How does a binder grip a surface where oily side chains, charged groups and the backbone of a strand lie side by side? The first call for a close fit, the second for partners that can compete with water, and the third for well-aligned hydrogen bonds. That was the problem a site on a DUF5615 domain-containing protein posed for a nanobody. All structures and binding effects here were predicted by computation, not measured in a laboratory.

The target sequence was: MKLLFYQNISFRILSKIKAHFPEAKQVRQLGIENYSDIEIWKFDKENQFTNVTFDADFFDLSNLKGRPLKIIWLRFGYTFINVVFAHLIAKASIIKDFTILKAYSEIACLEITN

The starting nanobody was: EVQLAESGGGLVEPGGSLRLSCAASGRIDSRTPLGWGRQAPGKQRELVATIFSDGSRMYVDSVKGRFTISRDNAKNTVYLQMNSLKPEDTAVYYCNAIQKLDDYDSSDSWGQGTQVTVSS

Predicted structure:
């Protein structure tokens, strides 16, 4: 299970979540922080990443055939990294199901609220 | 074993709104994810939205921003608020309960459905 944190989420999250999400990356860590939204979505698809972001403005991918790209939308707003960490750990089981349970294979978005 | 009773379907003009309700009973607890799927004529049934007991929500891309799922855990009732309806939203809408079997598989229960028709 691979999480890719968008640029609005500090790369310092990676050290906090390593025990639960050891394959997690952040866009600045990968040198792709200047990619367009289309380029990020293509990267996620090619590398099997699920995007984590405060901002769920999606590119319309209706023209792309196949499985939807998956996004985790943090709807509690911009906040401190320790709050983001606490939510992700509290939802770790749901995040796992979102990424691997067959019933959710066509689901594109998981919204996490307070 | 699980009983799912949908209501709230109807005929609406494009751009309009409908609110669907589903009461869940039987062998189901408040932690079971509840949701909605739909089946348009000539198409396979697809999952549309799911809500967990902690308020986490899932949506397919085609309804994100227009549909809102919610639940009343005390009543074991799930709702689907459908706004900005389009003709392509025309389908039979089914209430759904997902009981996880293992990491990859689930046993899904479905109601009998309620018709939603979006037509000018």
């Amino acid at each position: 299970m691979k999480l890719l944190f968008y640029q609005n989420i500090s790369f310092r999250i990676l050290s906090k979540i390593k025990a639960h999400f050891p394959e997690a990356k952040q866009v600045r860590q990968l040198g792709i922080e200047n990619y367009s939204d289309i380029e990020i979505w293509k990267f996620d698809k090619e590398n099997q990443f699920t995007n984590v972001t405060f901002d769920a403005d999606f590119f319309d991918l209706s023209n792309l055939k196949g499985r939807p790209l998956k996004i985790i939308w943090l709807r509690f707003g911009y906040t401190f990294i320790n709050v983001v960490f606490a939510h992700l750990i509290a939802k770790a089981s749901i995040i796992k199901d979102f990424t691997i349970l067959k019933a959710y294979s066509e689901i594109a978005c998981l919204e996490i609220t307070n | 074993e699980v009983q799912l009773a949908e209501s709230g379907g109807g005929l609406v003009e494009p751009g309009g709104s409908l609110r669907l309700s589903c009461a869940a009973s039987g062998r189901i607890d408040s932690r079971t994810p509840l949701g909605w799927g739909r089946q348009a004529p000539g198409k396979q049934r697809e999952l549309v939205a799911t809500i967990f007991s902690d308020g986490s929500r899932m949506y397919v891309d085609s309804v994100k921003g227009r549909f809102t799922i919610s639940r009343d855990n005390a009543k074991n009732t799930v709702y689907l608020q459908m706004n900005s309806l389009k003709p392509e939203d025309t389908a039979v809408y089914y209430c759904n309960a997902i009981q996880k079997l293992d990491d990859y598989d689930s046993s899904d229960s479905w109601g009998q459905g309620t018709q939603v028709t979006v037509s000018s």

Residues were numbered sequentially along each chain, not by an antibody scheme. At the outset, the binder's CDR2 loop lay against a hydrophobic patch that included target Phe98, Tyr104, Ile107 and Leu110, and paired with the backbone of the adjoining strand. CDR3 met the target's charged Lys96, Asp97 and Lys102. Each mutant carried one swap, made on the best design so far, the incumbent.

## Mutant 1: Gly55Gln

After Gly55Gln, the binder was predicted to hold the target more tightly than the starting design did. In CDR2, glycine had only grazed target Thr113, and glutamine did the same, so the contacts did not explain the gain. This mutant became the incumbent.

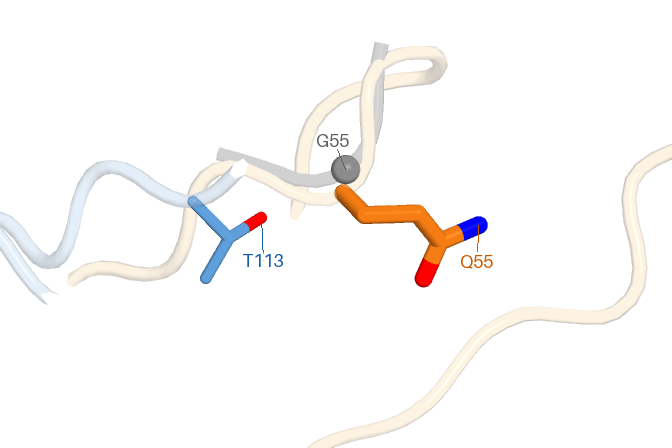
Gly55Gln beside target Thr113, with the old side chain in gray, the new one in orange and the target residue in blue. Only one of the repeated predictions is pictured each time, with dashes for its possible hydrogen bonds; a bond that most other predictions lack is treated as absent in the text.

## Mutant 2: Pro33Leu

Compared with the incumbent, Pro33Leu produced far looser predicted binding. The CDR1 proline had hardly reached target Tyr104, whereas leucine pressed against it. Binder Ser56 gained a hydrogen bond to target Lys91, but binder Leu47 lost its contact with target Ile107. Extra bulk, or the loss of proline's rigidity, may have unsettled the fit. Proline stayed.

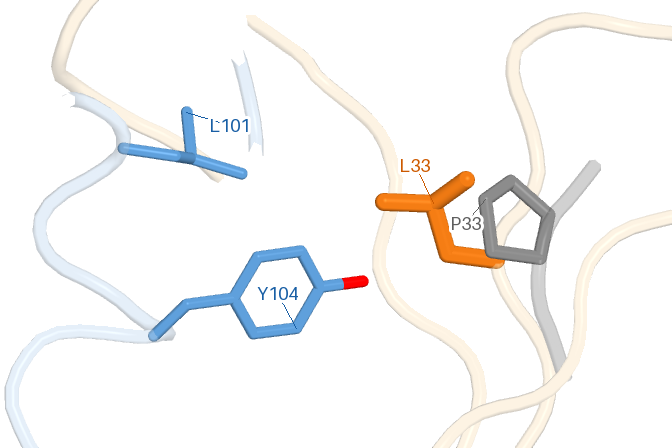
Pro33Leu with target Leu101 and Tyr104.

## Mutant 3: Asp108Met

For the Asp108Met mutant, computed affinity held steady. This CDR3 aspartate had just brushed target Ala103, and methionine settled against it. An alanine offers little surface to bury, which may be why the new contact brought no benefit. The swap was not kept.

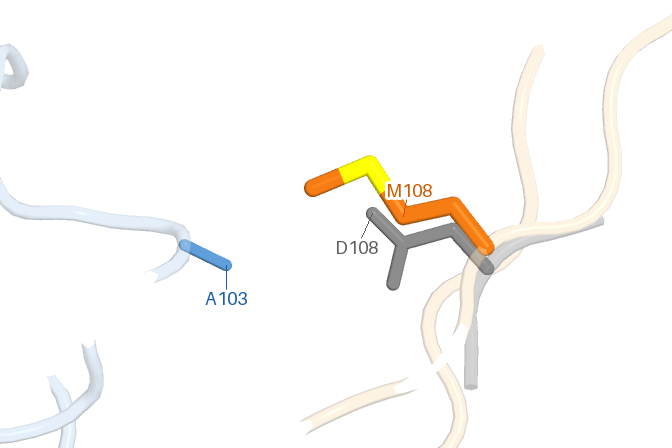
Asp108Met next to target Ala103.

## Mutant 4: Phe52Pro

Phe52Pro was expected to strengthen the complex. In CDR2, phenylalanine had rested on target Ile94 and Tyr104, while proline kept only Ile94. Binder Asp54 also gave up its packing and salt bridge with target Lys91. In exchange, binder Gln55 lay against that lysine, hydrogen-bonded to it, and paired backbone to backbone with target Thr113.

Proline restricts the backbone, so it plausibly favored a loop shape that brought Gln55 into place. The incumbent now carried Phe52Pro/Gly55Gln.

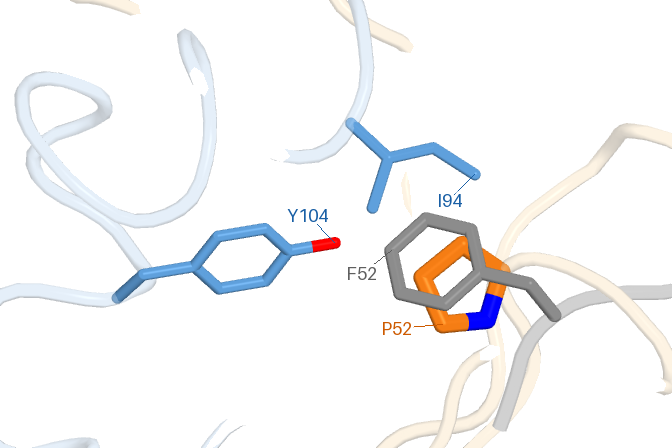
Phe52Pro with target Ile94 and Tyr104.

## Mutant 5: Ile98Thr

With Ile98Thr introduced, the predicted verdict for binding was no change. The CDR3 isoleucine had leaned on target Tyr104, but the smaller, polar threonine only skimmed that residue and Leu101. Binder Ser106 picked up target Leu101, while binder Lys64 let go of target Cys109. The incumbent stood.

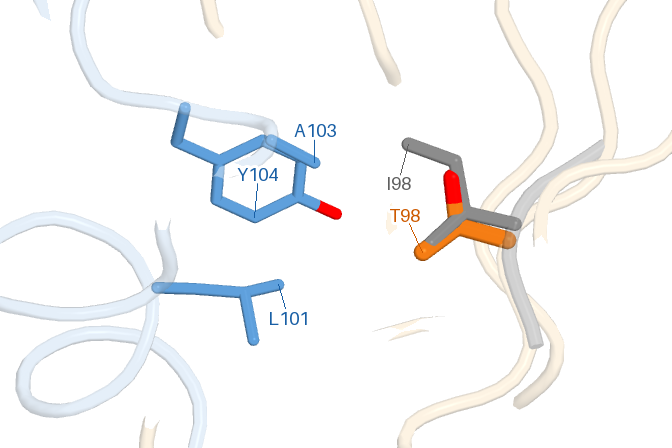
Ile98Thr among target Leu101, Ala103 and Tyr104.

## Mutant 6: Ile98Val

Taken on its own, Ile98Val appeared binding-neutral in the model. Valine also gave up the packing on target Tyr104, making only glancing contact there and at Leu101, this time with no changes elsewhere. Together, the two swaps suggested that isoleucine's contact contributed little. Valine was not adopted.

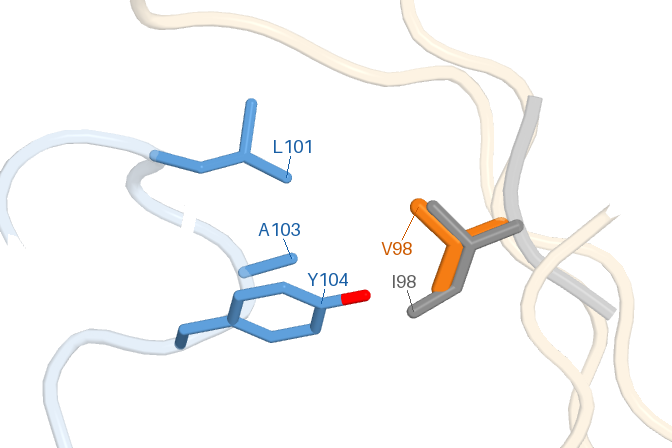
Ile98Val among target Leu101, Ala103 and Tyr104.

## Mutant 7: Tyr104Phe

After Tyr104Phe, in the binder's own CDR3, the modelled hold was about as tight as the incumbent's. Either ring lay against target Ile100 and Lys102, and the backbone hydrogen bond to Lys102 persisted. The tyrosine hydroxyl thus seemed dispensable, though removing it earned nothing, and tyrosine remained.

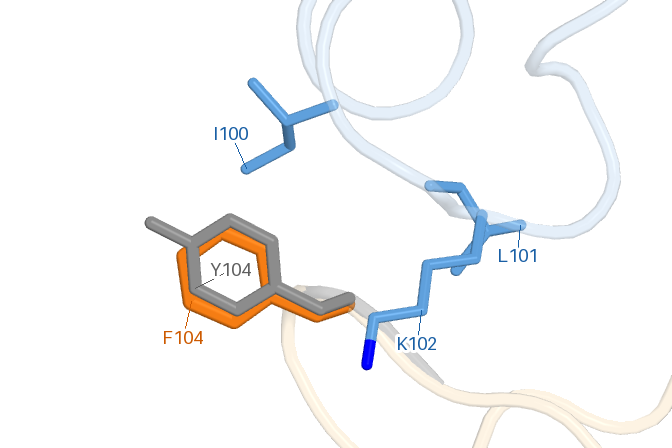
Binder Tyr104Phe with target Ile100, Leu101 and Lys102.

## Mutant 8: Tyr104Ser

Set against the incumbent, Tyr104Ser in the binder produced equivalent predicted binding. Without the ring, contact with target Ile100 disappeared, yet serine still touched target Lys102 and kept the backbone hydrogen bond. Whatever this position contributed probably came from that shared contact with the lysine, which needed no aromatic group. The swap was set aside.

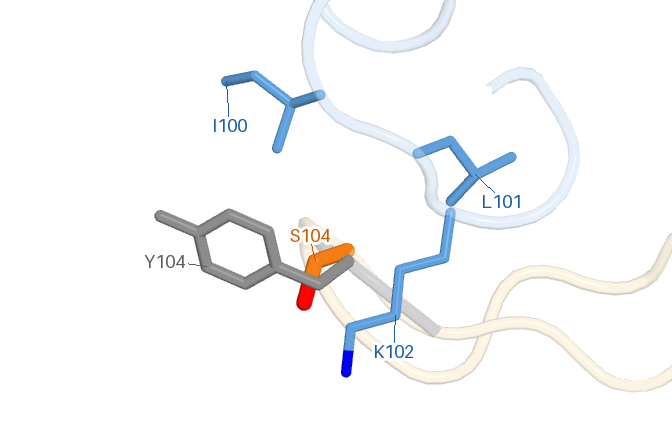
Binder Tyr104Ser with target Ile100, Leu101 and Lys102.

## Mutant 9: Gln55His

For Gln55His, predicted affinity stayed level. Glutamine had hydrogen-bonded to target Lys91 and nestled against Lys91, Thr113 and Asn114. Histidine lost the lysine and the packing on Thr113, but preserved the backbone pairing with Thr113, still touched Asn114 and added a hydrogen bond to its backbone. One polar contact may have made up for another. Glutamine stayed.

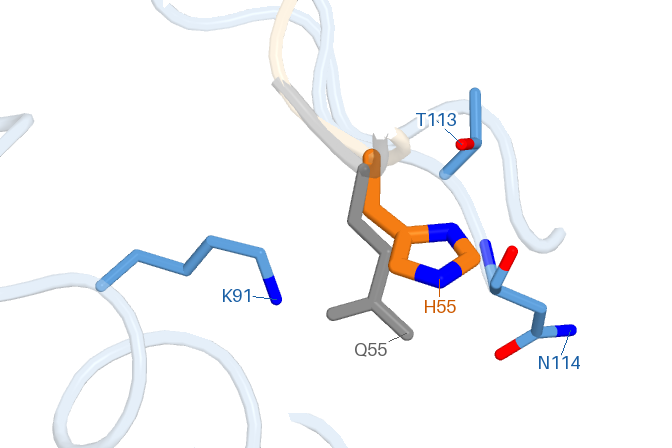
Gln55His with target Lys91, Thr113 and Asn114.

## Mutant 10: Arg57Leu

Arg57Leu was expected to leave the strength of the complex unchanged. This CDR2 arginine had bonded to target Glu111 backbone to backbone, and leucine retained that bond while packing against the glutamate. Binder Gln55 added a hydrogen bond to target Thr113, and binder Tyr59 bonded to Glu111 and met target Cys109, which binder Lys64 released. The richer contacts brought no net gain, and the incumbent remained.

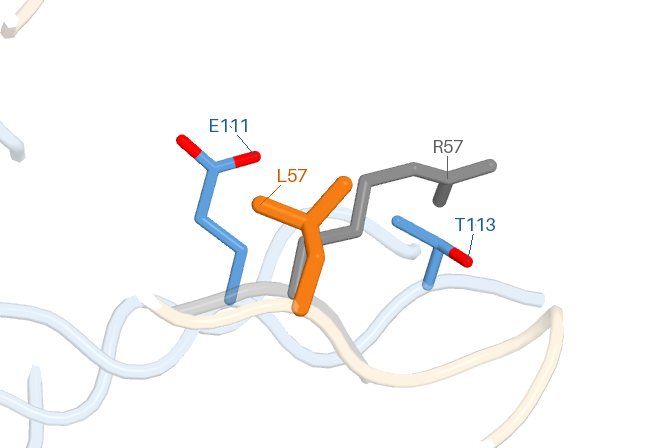
Arg57Leu beside target Glu111 and Thr113.

## Mutant 11: Pro52Lys

With Pro52Lys introduced, the computed verdict for binding was impairment. Lysine, like proline, rested on target Ile94, which binder Met58 now reached too. Target Lys91 regained its salt bridge with binder Asp54 and hydrogen-bonded to binder Ser56. However, binder Gln55 lost both its hold on Lys91 and its backbone pairing with target Thr113.

This resembled the arrangement with phenylalanine, supporting the idea that proline acted through loop shape. Proline was retained.

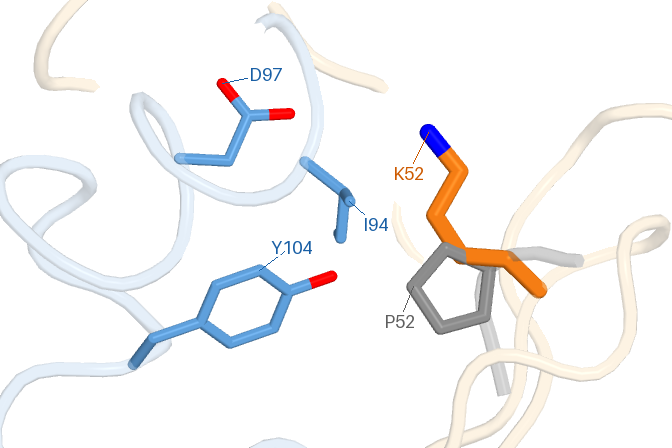
Pro52Lys with target Ile94, Asp97 and Tyr104.

## Mutant 12: Arg57Met

By itself, Arg57Met appeared neutral for predicted binding. The backbone bond to target Glu111 survived again, and binder Ser106 gained contact with target Leu101. Arginine, leucine and methionine had fared alike, suggesting that the main chain mattered more here than a positive charge. Methionine was not carried forward.

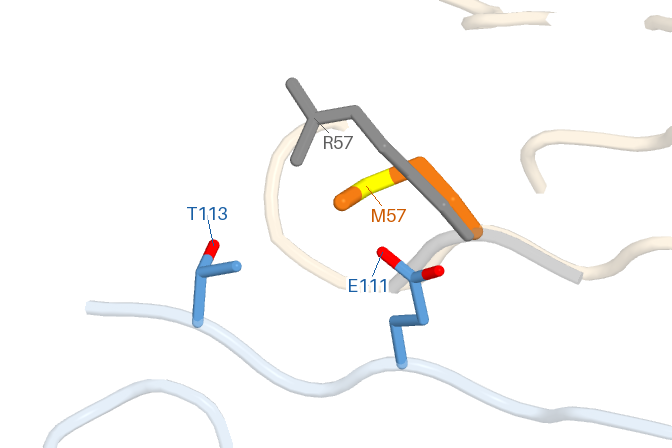
Arg57Met beside target Glu111 and Thr113.

## Mutant 13: Asp105Glu

After Asp105Glu, the binder was predicted to grip about as firmly as the incumbent. Both acids formed a salt bridge from CDR3 to target Lys102, and the longer glutamate also lay against it. A flexible lysine could presumably accommodate either reach. Aspartate stayed.

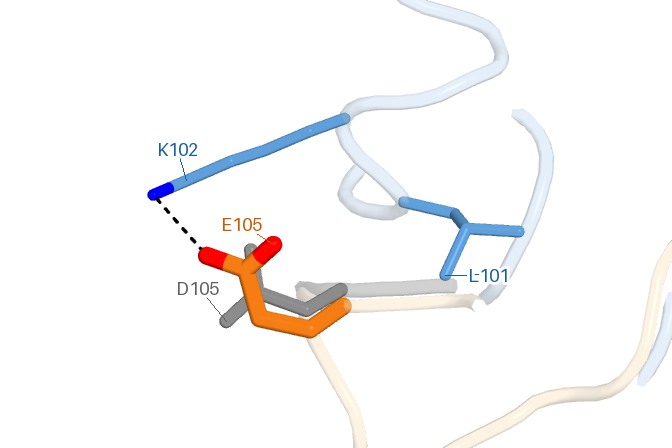
Asp105Glu with target Leu101 and Lys102.

## Mutant 14: Ser56Thr

Relative to the incumbent, Ser56Thr gave equivalent computed binding. The CDR2 serine had touched target Ile94, and threonine, with its extra methyl group, reached target Lys91 and Leu110 as well. There seemed to be room for the methyl but no reward for it, and the swap was dropped.

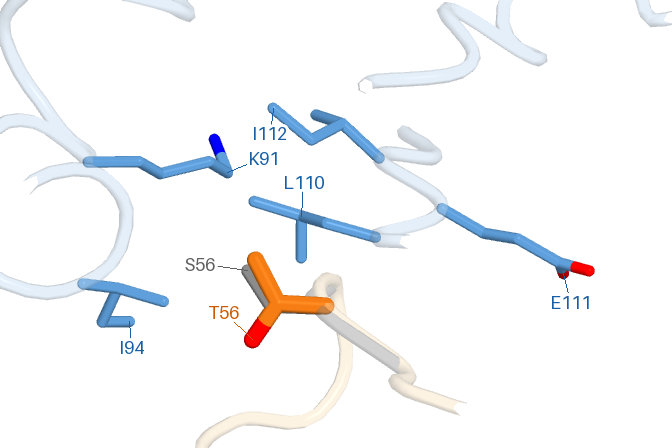
Ser56Thr among target Lys91, Ile94, Leu110, Glu111 and Ile112.

## Mutant 15: Asp103Met

For Asp103Met, modelled affinity held steady. The CDR3 aspartate had sat against target Lys96 in a salt bridge. Methionine turned to target Ile100 instead, while binder Ser106 met target Leu101. The new packing may have offset the loss, or the bridge may have been worth little, as is common where water competes. The incumbent was unchanged.

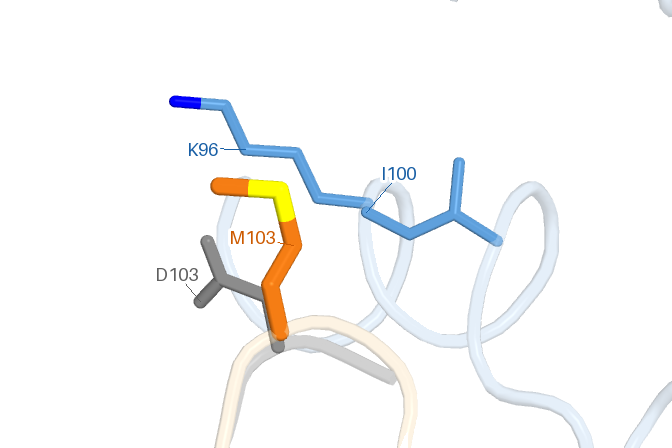
Asp103Met with target Lys96 and Ile100.

## Mutant 16: Tyr59Trp

Tyr59Trp was expected to leave the complex about as stable as before. The CDR2 tyrosine had lain against target Glu111 while its backbone paired with target Ala108 and Cys109. Tryptophan preserved all this, hydrogen-bonded to Glu111, and spread onto target Phe59, Trp73 and Cys109. Binder Lys64 lost Cys109, and binder Ser106 gained target Leu101. Either ring apparently supported the strand pairing, and tyrosine stayed.

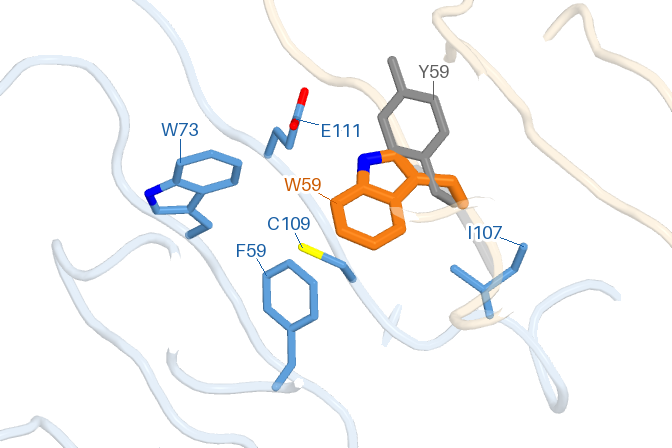
Binder Tyr59Trp among target Phe59, Trp73, Ile107, Cys109 and Glu111.

## Mutant 17: Met58Trp

With Met58Trp introduced, the predicted verdict was severe impairment of binding. From CDR2, methionine had fitted among target Phe98, Tyr104, Ile107 and Leu110. Tryptophan kept only Ile107 and added Cys109, and binder Leu47 and Thr50 both came away from target Tyr104.

Binder Ser56 shifted from target Ile94 to Leu110, and binder Arg57 and Ile98 gained packing on target Glu111 and Ala103, respectively, without making up the loss. The rigid indole was probably too bulky for a hollow that flexible methionine could fill. The swap was rejected.

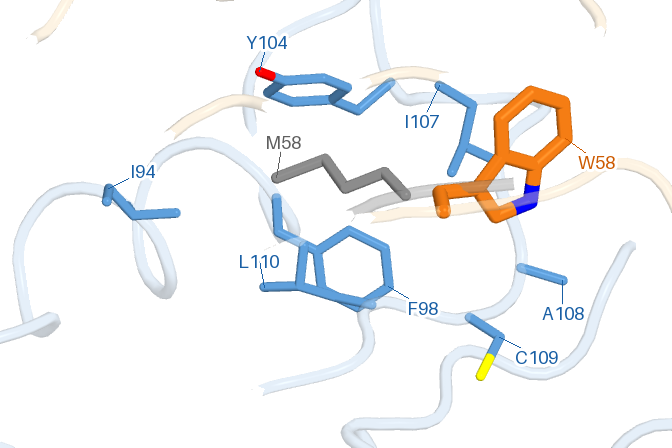
Met58Trp among target Ile94, Phe98, Tyr104, Ile107, Ala108, Cys109 and Leu110.

## Mutant 18: Tyr59Leu

Taken alone, Tyr59Leu appeared to disfavor binding in the prediction. Tyrosine's packing on target Glu111 and its backbone bonds to Ala108 and Cys109 were gone, and leucine merely grazed target Ile107, Cys109 and Glu111. Binder Val60 also lost Ile107, although binder Ser106 gained target Leu101. Since tryptophan had been tolerated, a broad aromatic face may have helped seat this stretch of backbone. Tyrosine was kept.

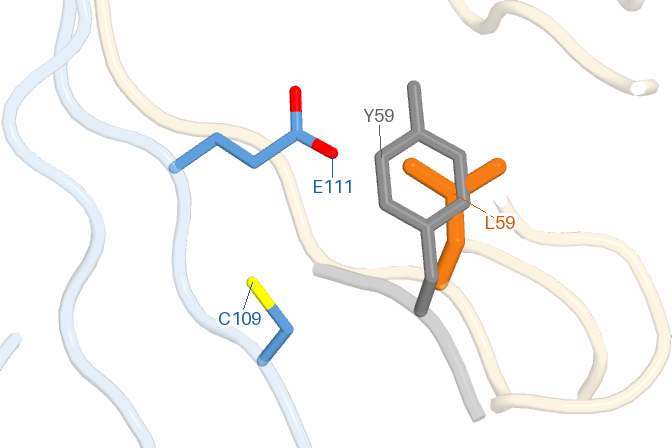
Tyr59Leu beside target Cys109 and Glu111.

## The resulting design

The best design overall was Phe52Pro/Gly55Gln, predicted to bind far better than the start, with a confidently modelled interface.

Its sequence was: EVQLAESGGGLVEPGGSLRLSCAASGRIDSRTPLGWGRQAPGKQRELVATIPSDQSRMYVDSVKGRFTISRDNAKNTVYLQMNSLKPEDTAVYYCNAIQKLDDYDSSDSWGQGTQVTVSS

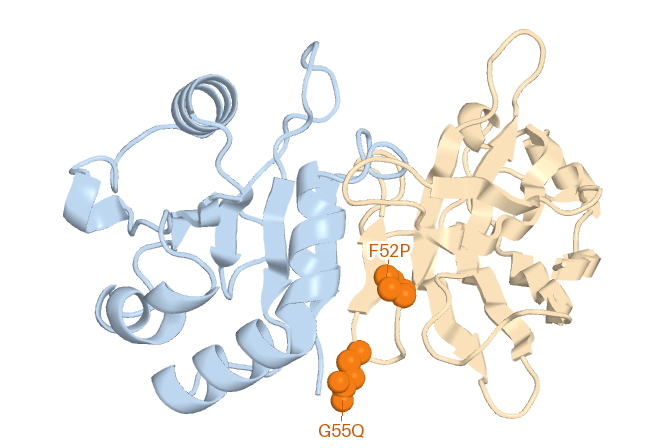
The whole final complex, with the target in pale blue, the binder in pale orange and the side chains changed by Phe52Pro/Gly55Gln as orange spheres.

So what did this target want from a binder? Above all, the predictions favored a CDR2 shaped to follow its backbone, with binder positions 55, 57 and 59 pairing with target Thr113, Glu111, and Ala108 and Cys109. That went with proline at 52, glutamine or histidine at 55, and an aromatic ring at 59, while 57 accepted charged and nonpolar side chains alike. Flexible methionine suited position 58, filling the hydrophobic patch while binder Leu47, Thr50 and Val60 covered target Tyr104 and Ile107.

CDR3 supplied salt bridges from binder Lys100, Asp103 and Asp105 to target Asp97, Lys96 and Lys102, but every swap tried in that loop was neutral. The predictions argued against leucine at binder position 33 or 59, phenylalanine or lysine at 52, and tryptophan at 58, with the heaviest penalties at 33 and 58. They gave little reward for simply adding contacts, and favored keeping the backbone paired and the hydrophobic patch snugly filled.